Side-chain replacements in a minibinder for a Rhodobacterales glutaredoxin domain-containing protein

Target, a glutaredoxin domain-containing protein: MIIYGLETCPLCQRAKKTLEDNGKSISFRDIRSNPLNDVELNELINEFGDRLVDRKSNDYRSLNVWLKNSEVDAQISSQPKVMARPIIRNKNNFYIGWDDEIKSQILSF

Starting minibinder, 69 residues: SLTPKGEFRVEKRKVLFRLIAIKEAGGPEEEFFEIIKKFKEIAKNNKSYEEKIKELEKLADEYFRKVNQ

This is the structural model for those sequences.
């Protein structure tokens, strides 16, 4: 099971801890120190589309005007911190964010 | 491997980053907004991905020739 996020992100840390405490083996991918390659990024874009960027974040608001008006691929490639986090992948199952509903979905099966 | 759509997305991004790099290297700023407008129009048209990429590369080549002019 893979978590994509930032090691400094509290929500990512909580997701990792909770899943490990429930017996899941977690591979954590810090997307700033270990950027997604083109295949990985396109896979997430195909799954989430525009939801993959947090447009309400300060990181997004700090993008220059032509990047703000560009596509998700260019935005994340130029500034990984604009990507919504955590992203959780188990085989072909993908989840965006971390809350009680997502926890229940992952841990019920 | 990438699908054809995924490959187009990556190649389109590479051209965009090349345009930005040309601007930062001294390309005419007043033309940059028209260049970005043309980039978006080419990307959205009905042509094949291969034809679109050729047009986008031509756009970047035209902008590059203006560096230091």
């Amino acid at each position: 099971m893979i978590i994509y996020g930032l090691e400094t992100c509290p929500l990512c840390q909580r997701a990792k801890k909770t899943l490990e405490d429930n017996g899941k083996s977690i591979s954590f991918r810090d997307i700033r120190s270990n950027p997604l390659n083109d295949v990985e990024l396109n896979e997430l874009i195909n799954e989430f589309g525009d939801r993959l960027v947090d447009r309400k974040s300060n990181d997004y608001r700090s993008l220059n005007v032509w990047l703000k008006n560009s596509e998700v691929d260019a935005q994340i490639s130029s500034q990984p911190k604009v990507m919504a986090r955590p992203i959780i992948r188990n085989k072909n199952n993908f989840y965006i964010g971390w809350d009680d509903e997502i926890k229940s979905q992952i841990l019920s099966f | 491997s990438l699908t054809p759509k995924g490959e187009f997305r990556v190649e389109k991004r590479k051209v965009l980053f090349r345009l930005i790099a040309i601007k930062e290297a001294g390309g005419p700023e007043e033309e940059f907004f028209e260049i970005i407008k043309k980039f978006k129009e080419i990307a959205k048209n009905n042509k094949s991905y291969e034809e679109k990429i050729k047009e986008l590369e031509k756009l970047a080549d035209e902008y590059f020739r203006k560096v230091n002019q």

The site is mostly helical. Binder L2, R9 and V10 lie against a target patch formed by D38, V39, N42, I45 and N46. Binder K12 and R13 face acidic side chains, while F17 rests on target A74, S77 and S78. Binder I20 and F32 meet target W66.

All structures and binding effects described here are computed predictions rather than laboratory measurements. Each mutant is made from, and compared with, the best design so far.

1. As a result of R to E at position 13 and I to W at position 20, predicted affinity decreases sharply. Binder R13 forms salt bridges with target D38 and D73, which would probably repel glutamate. Tryptophan may also crowd target W66, but the mutant has no reliable pose in which to check either idea.

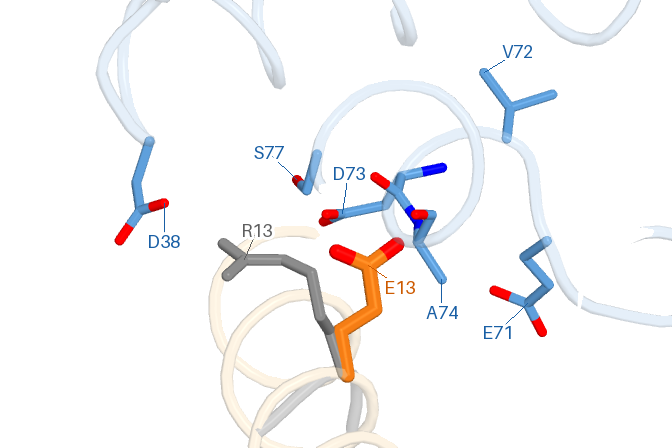
R to E at position 13, overlaid on the earlier pose, with the old side chain gray, the new orange, and target residues including D38 and D73 blue. Here and below, any dashes link polar atoms that lie close in one sampled model; some don't hold up in repeat predictions, and the text doesn't count them.

2. Carrying L to K at position 2 and R to V at position 13, the binder is predicted to attach far less firmly. Its placement becomes uncertain. Valine cannot form arginine's salt bridges, and lysine may fit less well than leucine against target D38, V39 and N42.

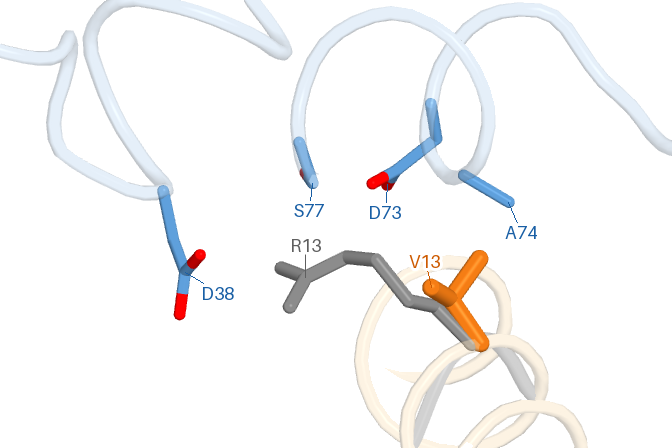
R to V at position 13, overlaid on the earlier pose beside target D38, D73, A74 and S77.

3. Consider K to H at position 12 and F to M at position 32. They greatly hurt predicted binding, and no dependable complex emerges. Mostly uncharged, histidine is probably a poor substitute in the salt bridge to target E71, while methionine removes an aromatic ring from against target W66.

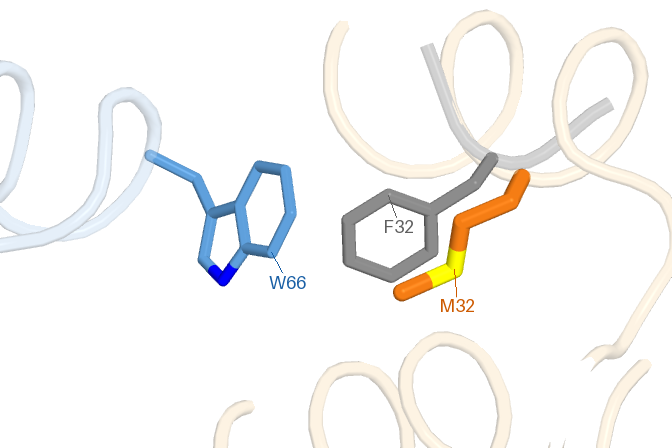
F to M at position 32, overlaid on the earlier pose beside target W66.

4. With R to K at position 13 and K to R at position 40, predicted affinity falls steeply. Both charges are preserved, yet the pose is unresolved. Since binder K40 only grazes target N69, losing the broad, hydrogen-bonding guanidinium group of binder R13 seems the likelier cause.

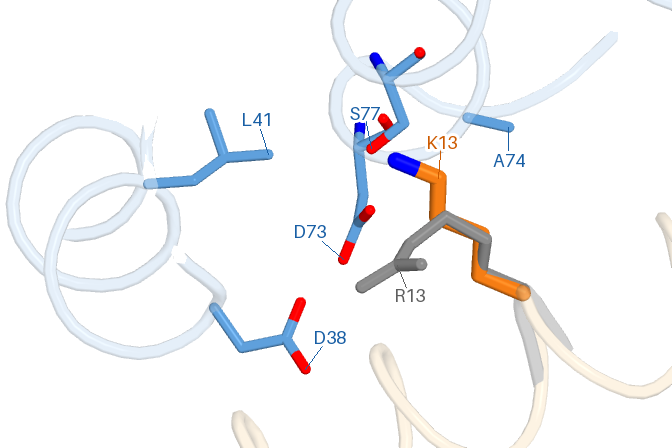
R to K at position 13, overlaid on the earlier pose near target D38, D73 and S77.

5. Carrying K to T at position 12 and R to K at position 13, the binder is expected to attach much less firmly. It cannot be placed with confidence. Short, neutral threonine cannot make the salt bridge to target E71, which may compound any cost of losing arginine.

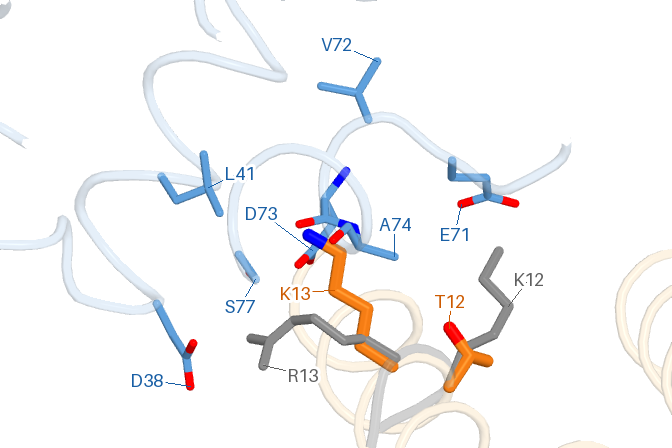
K to T at position 12 and R to K at position 13, overlaid on the earlier pose near target D38, E71 and D73.

6. Consider E to N at position 57 and E to D at position 62. They help predicted binding, and this mutant becomes the best design so far. Both positions lie in the binder's third helix and make no steady target contact before or after, so contacts do not explain the gain.

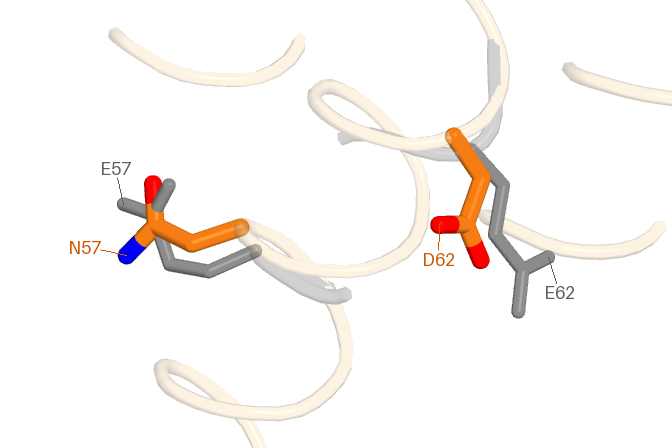
E to N at position 57 and E to D at position 62, with no target residue close enough to draw.

7. As a result of T to S at position 3 and P to E at position 28, predicted affinity increases, and both replacements are carried forward. Neither loop position engages the target steadily in either form. Binder I20 regains the packing on target W66 seen in the starting design, so the effect may be indirect.

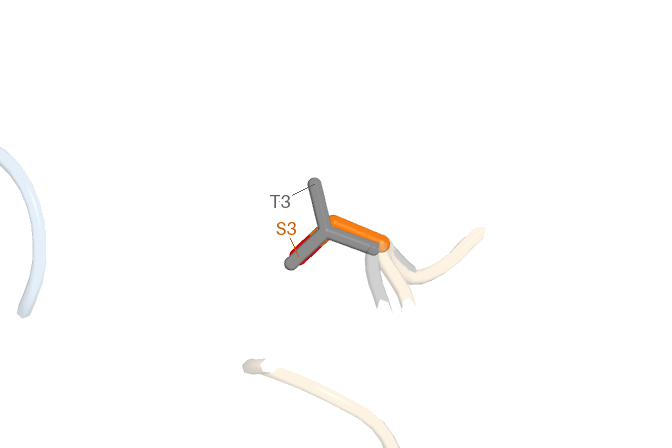
T to S at position 3, with no target residue near enough to show.

8. Carrying L to V at position 2 and K to Y at position 40, the binder is predicted to hold far less firmly. Leucine spans target D38, V39 and N42, whereas the shorter valine reaches only V39. Tyrosine merely brushes target N69, S70 and E71. Binder R13 and I20 also lose packing on target S77 and L67, respectively, suggesting a wider loosening.

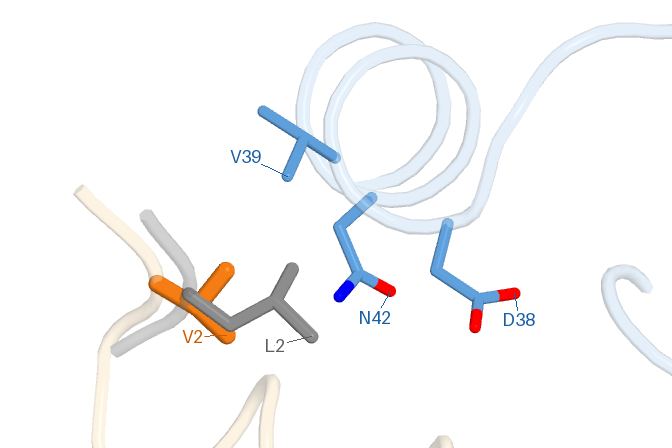
L to V at position 2, beside target D38, V39 and N42.

9. Take R to L at position 9 and K to L at position 12. They severely hurt predicted binding and leave no trustworthy pose. Binder R9 hydrogen-bonds to target N42 and N46, and binder K12 pairs with target E71. Leucine's hydrocarbon side chain can do neither, which probably accounts for the loss.

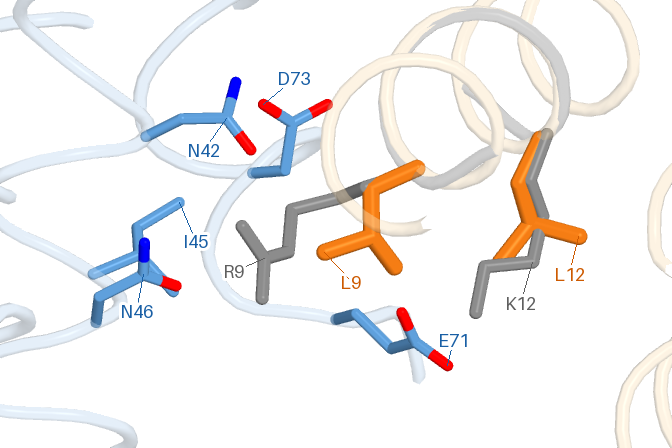
R to L at position 9 and K to L at position 12, overlaid on the earlier pose near target N42, N46 and E71.

10. Following F to Y at position 32 and I to T at position 36, predicted affinity drops markedly. Both original residues press against target W66 from the binder's second helix. Tyrosine keeps that contact, but the smaller, more polar threonine loses it. Reduced hydrophobic cover is a plausible cause, although tyrosine's hydroxyl may contribute.

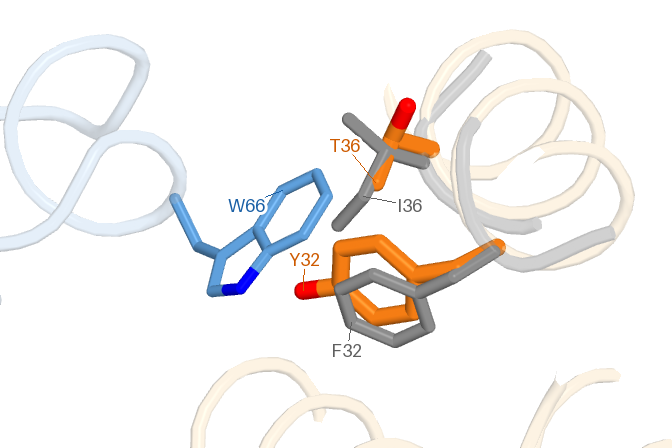
F to Y at position 32 and I to T at position 36, beside target W66.

11. Carrying G to D at position 6 and R to K at position 13, the binder is expected to attach far less firmly. Where glycine hardly meets target N42, aspartate packs against it and hydrogen-bonds to target N46. Lysine retains arginine's contacts, including the salt bridges. Apart from binder I20 losing touch with target L67, the contacts offer little explanation.

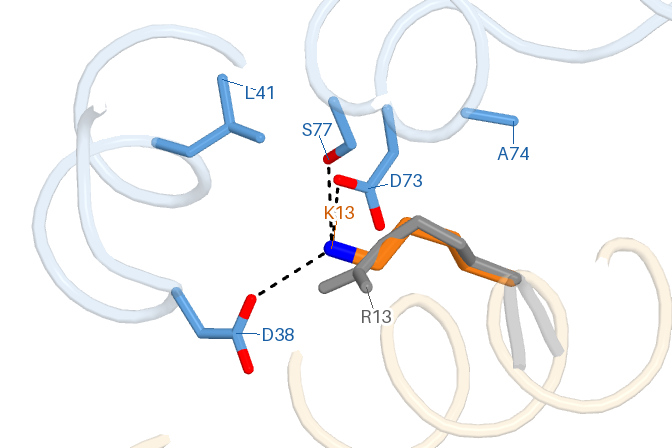
R to K at position 13, among target D38, L41, D73, A74 and S77.

12. Consider S to N at position 1 and K to A at position 12. They greatly weaken predicted binding, leaving the pose in doubt. Binder S1 only skims target V39, so removal of the salt bridge between binder K12 and target E71 is the more likely cause.

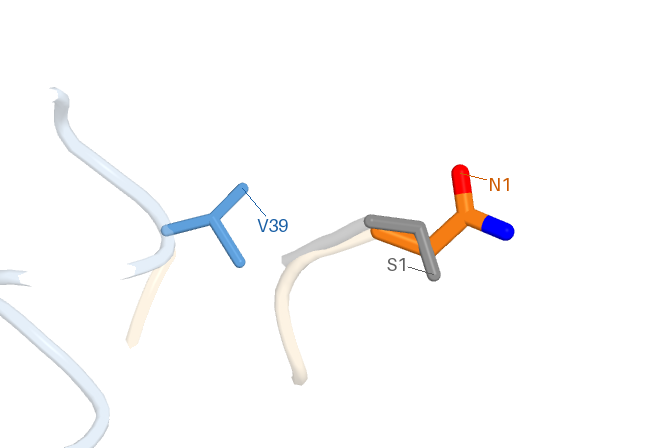
S to N at position 1, beside target V39.

13. With E to K at position 29 and I to S at position 36, predicted affinity roughly holds, and the mutant is not kept. Position 29 stays at the fringe of target W66. Serine scarcely reaches that ring, and binder F33 loses its packing there. A new hydrogen bond from binder K40 to the backbone of target N69 may compensate.

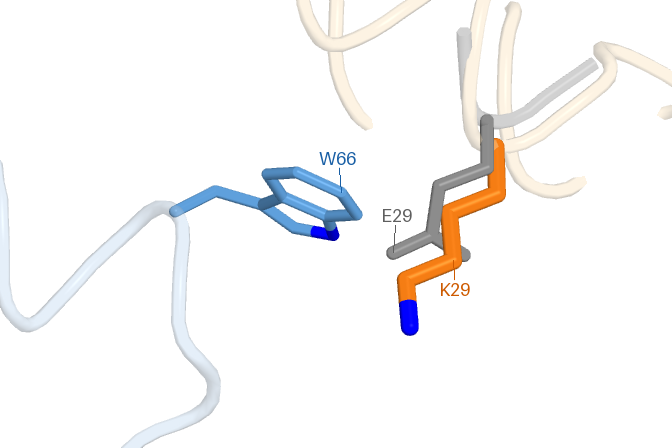
E to K at position 29, beside target W66.

14. Carrying R to F at position 9 and F to I at position 17, the binder is predicted to attach much more weakly. No convincing pose results. Phenylalanine cannot supply arginine's hydrogen bonds to target N42 and N46, and branched isoleucine may cover target A74, S77 and S78 less well than a flat ring.

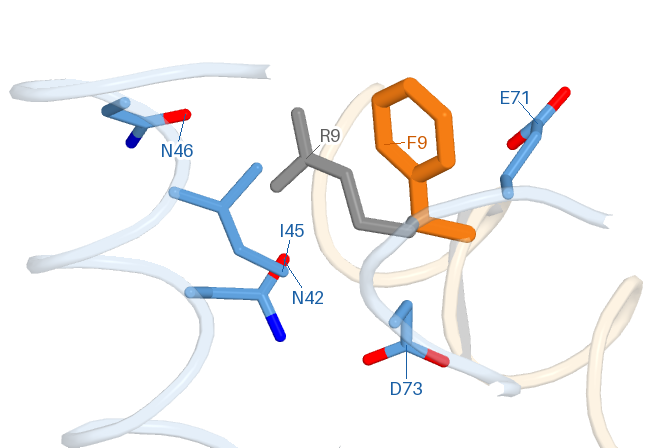
R to F at position 9, overlaid on the earlier pose near target N42, I45, N46 and D73.

15. Take I to L at position 20 and I to F at position 36. They help predicted binding, making this mutant the best design so far. Leucine preserves the packing on target W66 and L67, while the larger phenylalanine keeps W66 and extends to target N69. Binder K23 now also lies against W66. Fuller enclosure of the tryptophan may explain the gain, though neither replacement is tested alone.

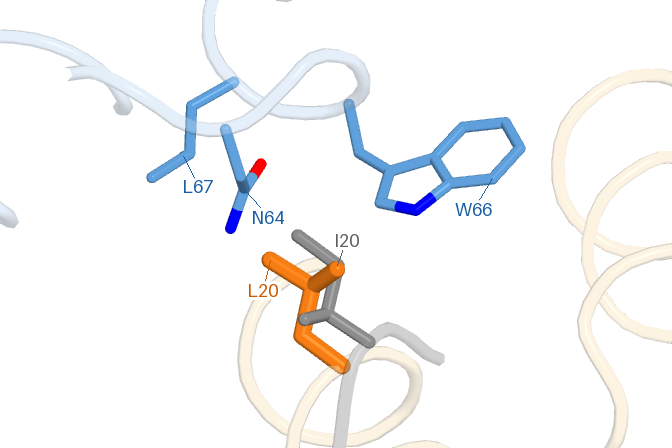
I to L at position 20, beside target N64, W66 and L67.

16. As a result of R to F at position 9 and K to T at position 40, predicted affinity decreases greatly. The binding geometry is uncertain. Binder K40 makes only glancing contact with target N69, so the loss of arginine's hydrogen bonds to target N42 and N46 probably matters more.

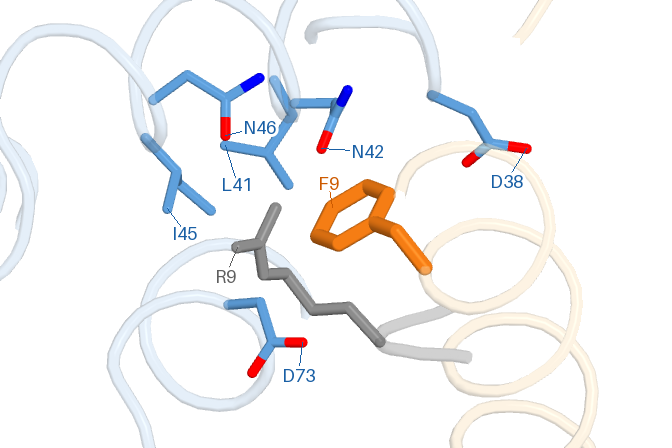
R to F at position 9, near target N42, I45, N46 and D73.

The best design overall is mutant 15, which is predicted to bind far better than the starting design. It combines N57 and D62 from mutant 6 and S3 and E28 from mutant 7 with its own L20 and F36, and its interface is modelled with confidence.

Final sequence: SLSPKGEFRVEKRKVLFRLLAIKEAGGEEEEFFEIFKKFKEIAKNNKSYEEKIKELNKLADDYFRKVNQ

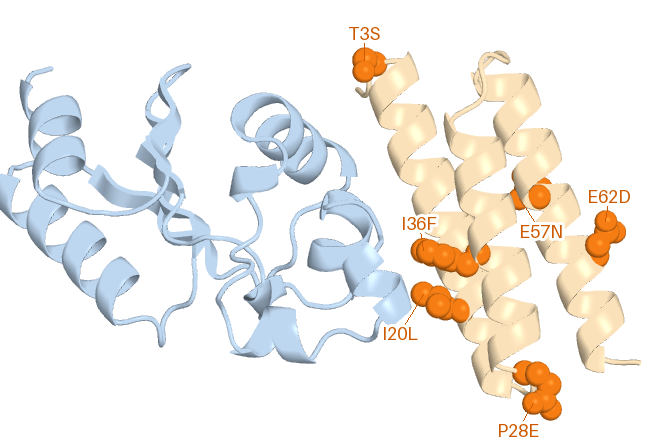
The final complex, with the target pale blue, the binder pale orange, and side chains that differ from the start as orange spheres.

The predictions favor long, positively charged side chains on the binder's first helix: R9 to hydrogen-bond with target N42 and N46, K12 to pair with target E71, and R13 to bridge target D38 and D73 and hydrogen-bond with S77. Around these they favor hydrophobic packing, with binder L2 across target D38, V39 and N42, binder V10 on target D38, and binder F17 over target A74, S77 and S78. Target W66 appears best served by a largely nonpolar enclosure, built from binder L20, K23, F32, F33 and F36.

The predictions argue most strongly against replacing binder R9, K12 or R13. Every mutant that does so fares far worse, even when lysine preserves the charge at position 13. Changes at binder positions 2, 17 and 32 also accompany large losses, and small polar residues at position 36 bring no gain. Because all replacements come in pairs, these preferences at single positions remain inferences.